Nanobody mutants against a Verrucomicrobiota peroxiredoxin

The target is a thioredoxin-dependent peroxiredoxin, a peroxide-reducing enzyme, from Verrucomicrobiota. The site is a patch of strands bordered by helix and loop residues.

Target sequence: MKLPRLLALMSILSLLTGLARAEALKVGAAAPVVTAIADNGKPLNLGDVYKNNAYTLVWFYPKALTGGCTKQGCSLRDAAADLKKHGVAVVGVSNDTVELQKKFKDTNNFPFPLLADTDKKVVKAFGQNGVAFPSREAYLIDRSGKVVYHDERQTDKQAEKVLAFLASKKS

Starting nanobody: EVQLVESGGGLVQPGGSLTLSCAASGFTFSTFTMAWYRQAPGKKRELVAYIDTNGSTNYMKSVKGRFTISRDNAKNSVYLQMNSLRAEDTAVYYCAAFNDMTNSDYWGQGTLVTVSS

Predicted starting complex, target first:
Amino acid sequence: MKLPRLLALMSILSLLTGLARAEALKVGAAAPVVTAIADNGKPLNLGDVYKNNAYTLVWFYPKALTGGCTKQGCSLRDAAADLKKHGVAVVGVSNDTVELQKKFKDTNNFPFPLLADTDKKVVKAFGQNGVAFPSREAYLIDRSGKVVYHDERQTDKQAEKVLAFLASKKS
Amino acid sequence: EVQLVESGGGLVQPGGSLTLSCAASGFTFSTFTMAWYRQAPGKKRELVAYIDTNGSTNYMKSVKGRFTISRDNAKNSVYLQMNSLRAEDTAVYYCAAFNDMTNSDYWGQGTLVTVSS
Repeated sequence: MKLPRLLALMSILSLLTGLARAEALKVGAAAPVVTAIADNGKPLNLGDVYKNNAYTLVWFYPKALTGGCTKQGCSLRDAAADLKKHGVAVVGVSNDTVELQKKFKDTNNFPFPLLADTDKKVVKAFGQNGVAFPSREAYLIDRSGKVVYHDERQTDKQAEKVLAFLASKKS
Repeated sequence: EVQLVESGGGLVQPGGSLTLSCAASGFTFSTFTMAWYRQAPGKKRELVAYIDTNGSTNYMKSVKGRFTISRDNAKNSVYLQMNSLRAEDTAVYYCAAFNDMTNSDYWGQGTLVTVSS
């Protein structure tokens, strides 16, 4: 049975996100392919990261070296072995400079790159237009570049939520 | 057998222009983000500009509006057009290539640009 074009659009919007509060990138959509400078001063192409891993977790945080953002990053760091077993690469993103991202990574021993999105190209591509800082959100992207999971406002439970999602797909 | 060979460096007066070229070989050029870095005497090497596989560009603030990066995938080449040159642009300029699928970083030997009256 064919869905009407209007109903299909509304159904996709309702079905994909649980993001009634945000108009950001939806589950099922193609994730942006953008390049940004990482904490090591080198350009990183997200499309290459998607293709090189079973999954990529792109996590956004408002500001480096703040409480909730640190808890979110530490959750991902502490679960690094489990995430790696599921083929998950992690990439962090905020508007902080290369220097601040490097400090954030080094201070917390994060084993993943942090993008210095100072011109907001990455946050805008993920649909976070019009905000002064990125919202605390996470997107799980499969190898084909499709968003398969999205959440918001996580702190110390960020990795647990991602791993629970991955476990539910295998069941 | 991977090579990045820069050319076009030299001595130029302030306000002048130069075009740097970088010829690449030994890898699939179209799958790499290409970049120019520079290192002035006694300073850290710094990113000047990059151009990704989709043609999207980024520039350091001090060169934006004066420098233009471009690529020609048919010629396996990346270019840096440098206009309105200043003394602080004096540095060795390095071509670099990055592919995050293979974790490949390639660097050229550098070409010297001197801006002096």

All structures and binding changes here come from computation, and none has been measured. Numbering runs sequentially along each chain, without an antibody scheme. Each mutant is made from and compared with the current lead, initially the starting nanobody.

The mutation p.Tyr50Leu replaces a CDR2 tyrosine that lies against target Thr35, Ile37 and Pro43 and hydrogen-bonds to the Thr35 backbone. The result is a large predicted loss of binding. The mutant cannot be placed reliably on the target, probably because leucine has neither the broad ring nor the hydroxyl.

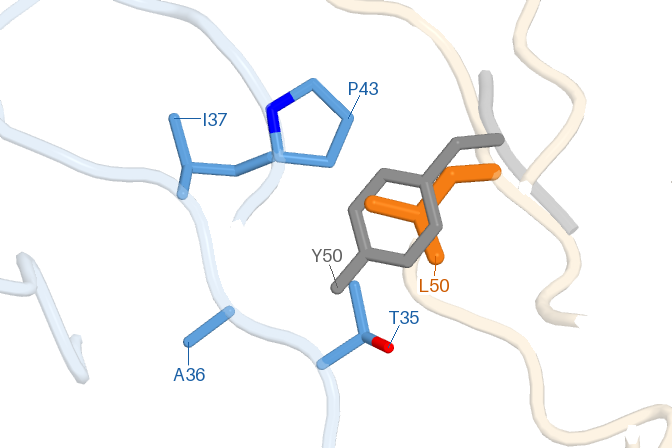
Binder p.Tyr50Leu beside target Thr35, Ile37 and Pro43, with the old side chain gray, the new one orange and target residues blue. These views use one predicted model apiece and draw its polar contacts as dashes; the discussion ignores those that don't recur across predictions.

In CDR3, p.Phe98Met changes a ring that rests on target Lys42 and Pro43. Predicted affinity decreases sharply, and no dependable binding mode emerges. A flexible chain may be a poor substitute for a flat face against proline and the hydrocarbon part of lysine.

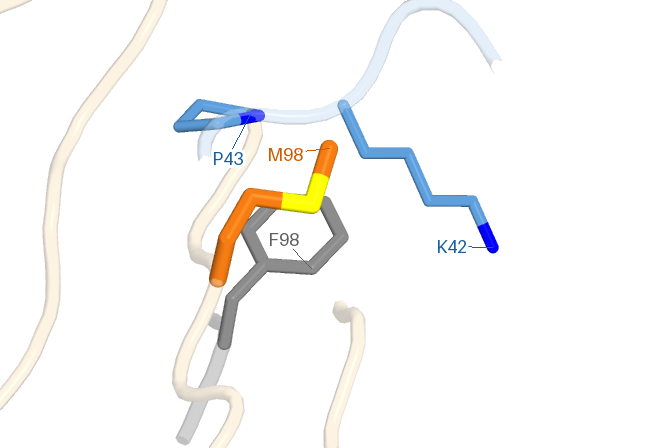
Binder p.Phe98Met beside target Lys42 and Pro43.

Further along CDR3, p.Asp105Glu lengthens an acid that touches target Lys42 and forms a salt bridge with it. This is predicted to improve binding, and the mutant becomes the current lead. Glutamate makes the same contacts, so they do not explain the gain, though its extra reach may ease the pairing.

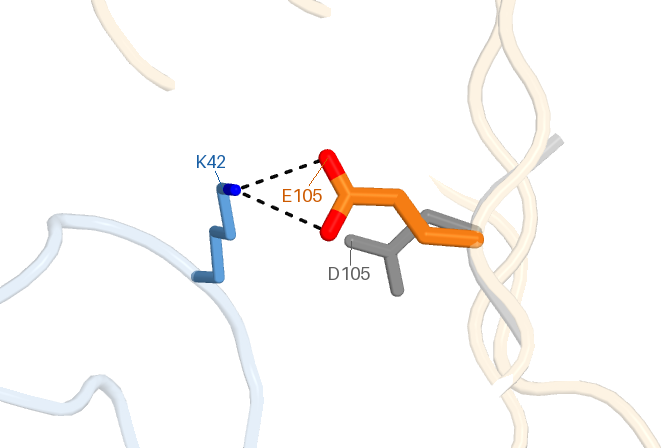
Binder p.Asp105Glu beside target Lys42.

The combination p.Tyr50Ile + p.Phe98Lys + p.Glu105Asp replaces the rings covering target Thr35, Ile37, Lys42 and Pro43, and shortens the acid paired with Lys42. It is expected to be a much weaker binder. No convincing complex forms in the model. Lost aromatic packing and a positive charge near target Lys42 are plausible causes, but their effects cannot be separated.

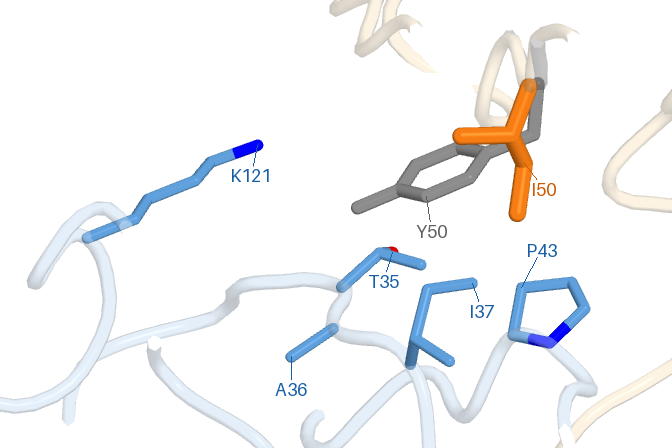
Binder p.Tyr50Ile, with the mutant overlaid on the current lead's pose, near target Thr35, Ile37 and Pro43.

In p.Asp52Phe + p.Asn54Ser + p.Phe98Leu, the outgoing CDR2 aspartate contacts and hydrogen-bonds to target Thr35, the asparagine grazes target Val33, and the phenylalanine sits on target Lys42 and Pro43. Together the mutations are predicted to impair binding severely, leaving the nanobody's placement uncertain. Trading a hydrogen bond for bulk at binder position 52 may compound the removal of the ring at 98.

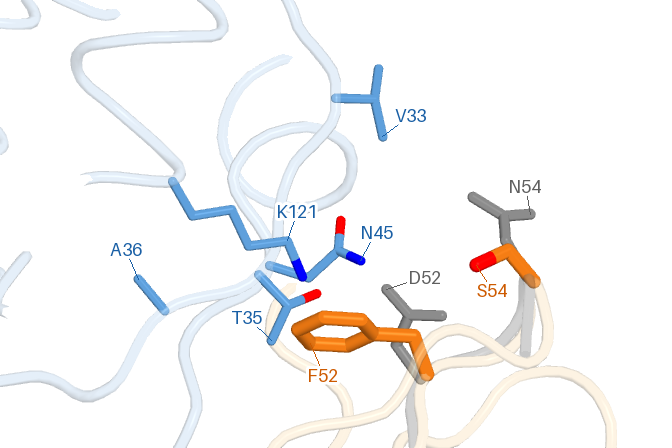
Binder p.Asp52Phe + p.Asn54Ser, overlaid on the current lead's pose, near target Val33 and Thr35.

With p.Thr53Ser, a methyl group comes off a CDR2 residue that only brushes target Asn45. Predicted affinity increases, and Ser53 joins Glu105 in the current lead. The serine has no persistent contact with the target, so the contacts leave this gain unexplained.

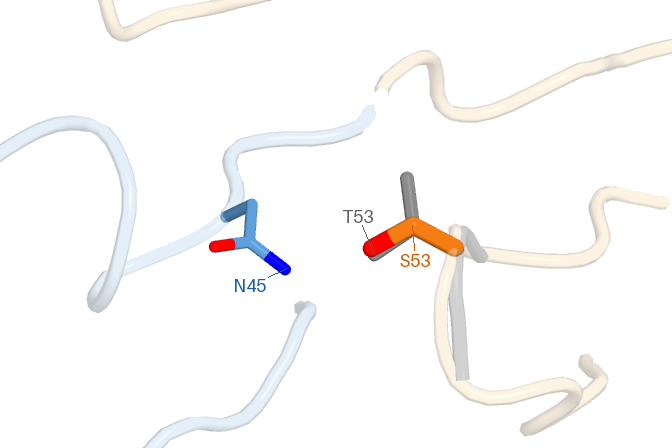
Binder p.Thr53Ser near target Asn45.

The mutation p.Phe98Val puts a small branched side chain where the ring meets target Lys42 and Pro43. A large predicted loss follows, with no reliable fit to the target. As with methionine, hydrophobicity alone seems insufficient without the ring's size and shape.

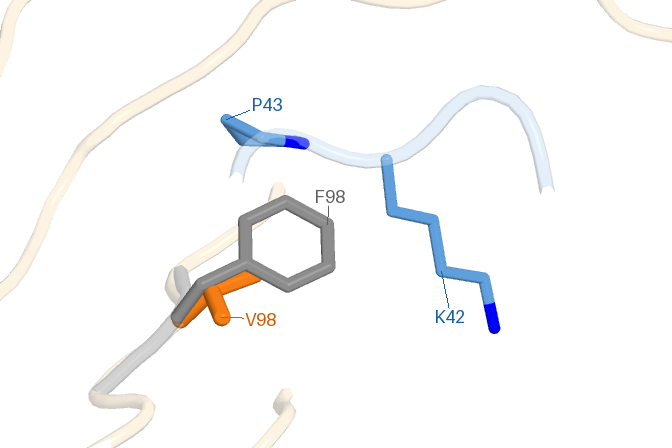
Binder p.Phe98Val, overlaid on the current lead's pose, beside target Lys42 and Pro43.

In CDR1, p.Thr31Ser trims a residue in marginal contact with target Asp48. Predicted affinity is essentially unchanged, and the current lead keeps threonine. Serine makes no lasting contact, which suggests that the original one contributes little.

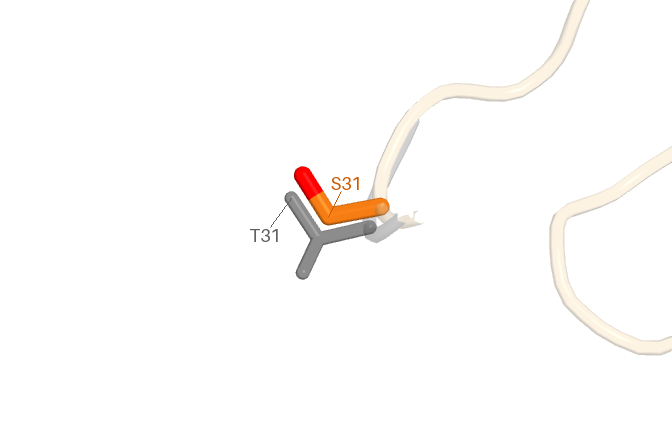
Binder p.Thr31Ser, with no target residue near enough to draw.

Also in CDR1, p.Thr33Ser trims a residue nestled against target Pro43. Binding is predicted to be greatly impaired. The model finds no trustworthy arrangement for the pair, perhaps because threonine's methyl group is needed to complete the packing around the proline.

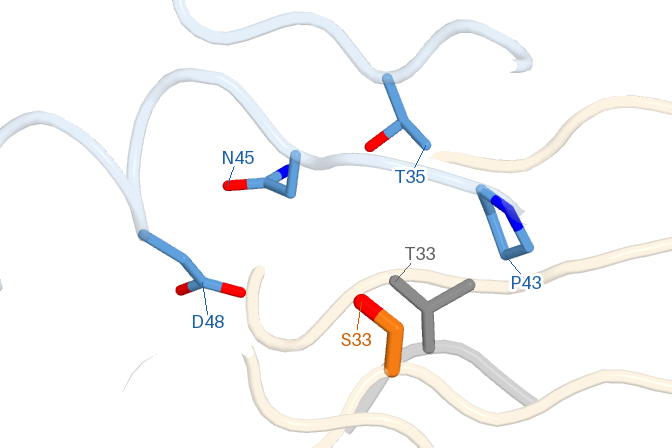
Binder p.Thr33Ser near target Thr35, Pro43 and Asn45.

The CDR3 mutation p.Asp100Tyr replaces an aspartate that lies against target Leu44 and Asp48, close to the latter's like charge. It also hydrogen-bonds to the target Asn45 backbone and, through its own backbone, to target Asp48 and Asn52. Predicted affinity decreases steeply. Tyrosine contacts target Leu44 and Val49, but the hydrogen bonds are gone. Its bulk likely displaces the loop, outweighing any relief from charge repulsion.

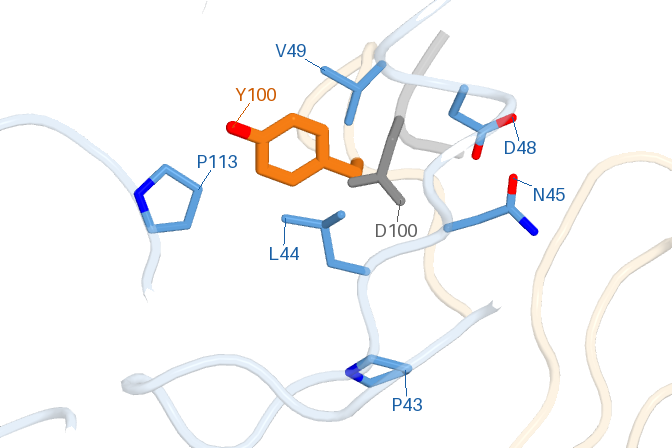
Binder p.Asp100Tyr among target Leu44, Asn45, Asp48 and Val49.

In CDR2, p.Thr57Val alters a residue whose backbone hydrogen-bonds to target Lys121. The mutant is expected to bind about as well as the current lead and is not carried forward. Valine only skims that lysine, so the hydrogen bond appears dispensable.

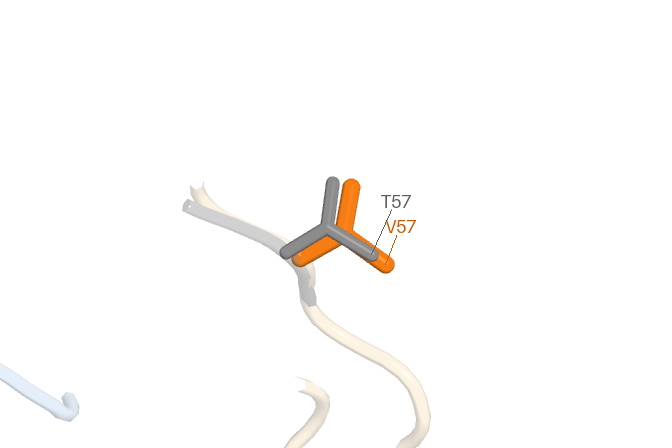
Binder p.Thr57Val, with no target residue within drawing distance.

On its own, p.Tyr50Ile removes the ring over target Thr35, Ile37 and Pro43, along with the hydroxyl available to the Thr35 backbone. The predicted loss is large. Isoleucine still touches the same residues but makes no hydrogen bond, and binder Asp100 loses its contact with target Leu44. Together with the leucine result, this suggests that tyrosine positions the wider interface in a way these aliphatic residues cannot.

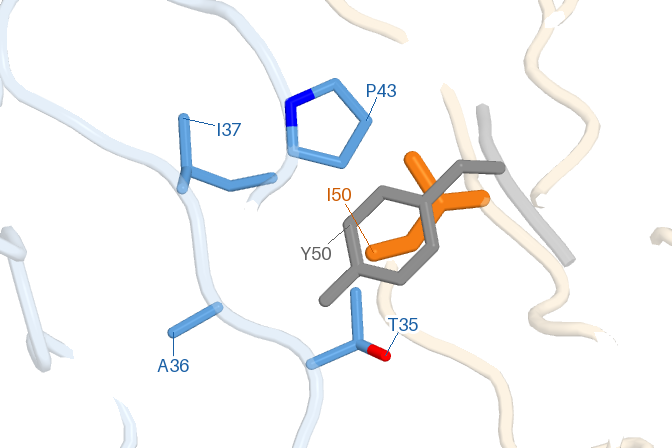
Binder p.Tyr50Ile beside target Thr35, Ile37 and Pro43.

The mutant p.Ser56Glu + p.Asp100Asn + p.Met101Ala spans CDR2 and CDR3. Binder Ser56 scarcely reaches target Lys121, while binder Asp100 rests on target Leu44 and Asp48 and hydrogen-bonds with target Asn45, Asp48 and Asn52. Binder Met101 leans on target Asp48 and Lys51, its backbone bonded to Asn52. This is expected to be a stronger binder, and it becomes the current lead.

Binder Glu56 now forms a salt bridge with target Lys121, and binder Asn100 keeps the aspartate's packing and hydrogen bonds without the like charge. Binder Ala101 retains only the contact with target Asp48. Better charge matching is the likely benefit, although no mutation can be credited individually.

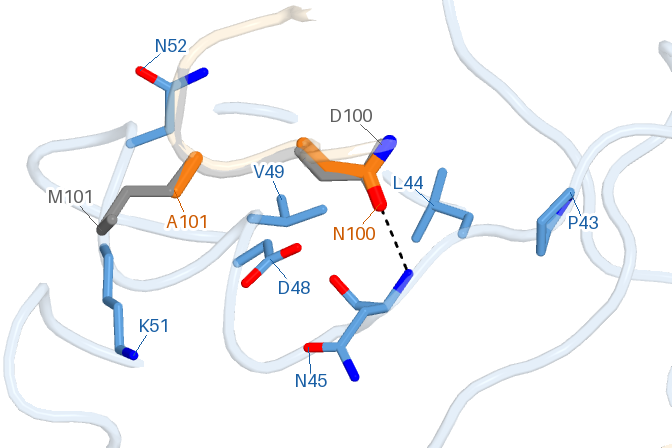
Binder p.Asp100Asn + p.Met101Ala near target Leu44, Asn45, Asp48, Lys51 and Asn52.

Within CDR3, p.Phe98Gln + p.Asn100Gln + p.Ala101His changes the ring on target Lys42 and Pro43, the asparagine bonded to target Asn45, Asp48 and Asn52, and the alanine against Asp48. It brings a large predicted loss. The nanobody is modelled on a different surface, with its Gln98 along target Gly130 to Phe133, its Gln100 on target Pro62 and Phe133, and its His101 just reaching target Arg153. The shift suggests that this CDR3 no longer suits the original site.

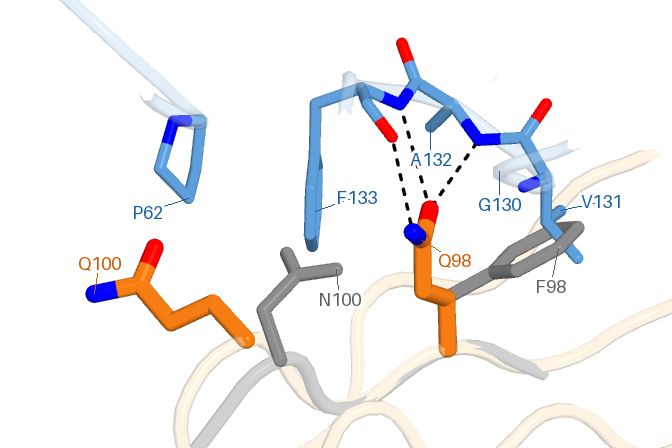
Binder p.Phe98Gln + p.Asn100Gln, with the current lead overlaid on the new pose, near target Pro62, Val131 and Phe133.

In p.Asn58Asp + p.Asn100Asp + p.Asn103Gly, the CDR2 asparagine at 58 lightly touches target Ile37 and Asp119. The one at 100 holds the bonds to target Asn45, Asp48 and Asn52, and its CDR3 neighbor at 103 also hydrogen-bonds to Asn52. Predicted affinity decreases greatly. Binder Asp58 sits near target Asp119, binder Asp100 keeps its bonds but again faces target Asp48, and binder Gly103 has no stable contact. Repulsion and the missing hydrogen bond may both contribute.

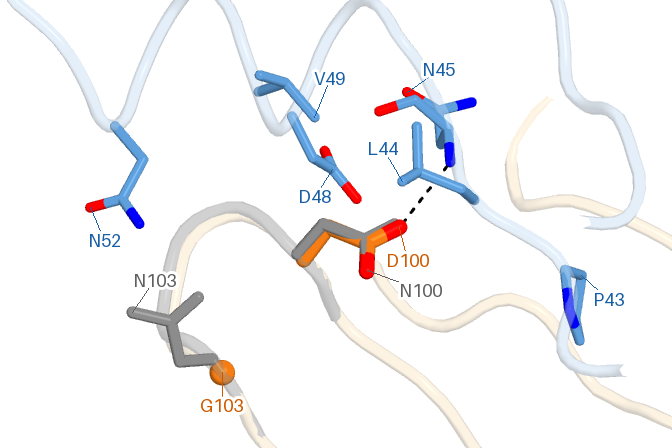
Binder p.Asn100Asp + p.Asn103Gly near target Asn45, Asp48 and Asn52.

The best design overall carries p.Thr53Ser + p.Ser56Glu + p.Asp100Asn + p.Met101Ala + p.Asp105Glu. It is expected to be a much stronger binder than the starting nanobody, and its interface is modelled with confidence.

Final sequence: EVQLVESGGGLVQPGGSLTLSCAASGFTFSTFTMAWYRQAPGKKRELVAYIDSNGETNYMKSVKGRFTISRDNAKNSVYLQMNSLRAEDTAVYYCAAFNNATNSEYWGQGTLVTVSS

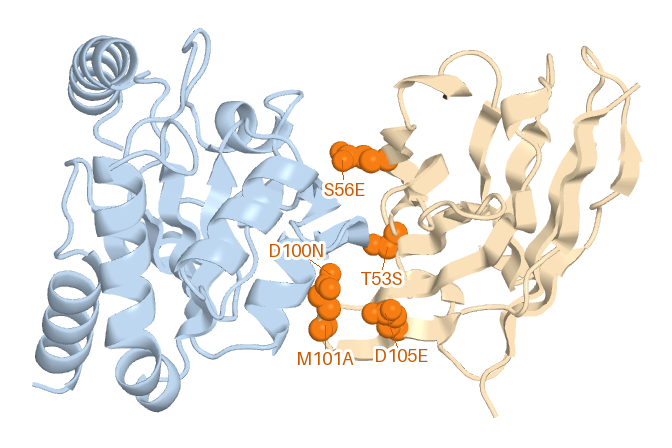
The final complex, with the target pale blue, the binder pale orange and side chains that differ from the start as orange spheres.

The predictions favor a binder that surrounds target Pro43 with its Thr33, Tyr50 and Phe98, keeping the threonine methyl, both rings and the tyrosine's bond to the target Thr35 backbone. Nearby, binder Tyr37 bonds to the target Gly41 backbone, binder Leu47 contacts target Ile37, and binder Asp52 bonds to target Thr35, though none is tested alone.

Around this core, they favor glutamates at binder positions 56 and 105, facing target Lys121 and Lys42, and neutral, hydrogen-bonding asparagines at 100 and 103. Support for the choices at 56, 100 and 103 comes from combined mutations. Serine is preferred at 53, alanine is accommodated at 101, and positions 31 and 57 tolerate the conservative changes tried. The predictions argue against losing the rings at 50 or 98, shrinking 33, adding bulk at 100, or placing acids opposite target Asp48 and Asp119.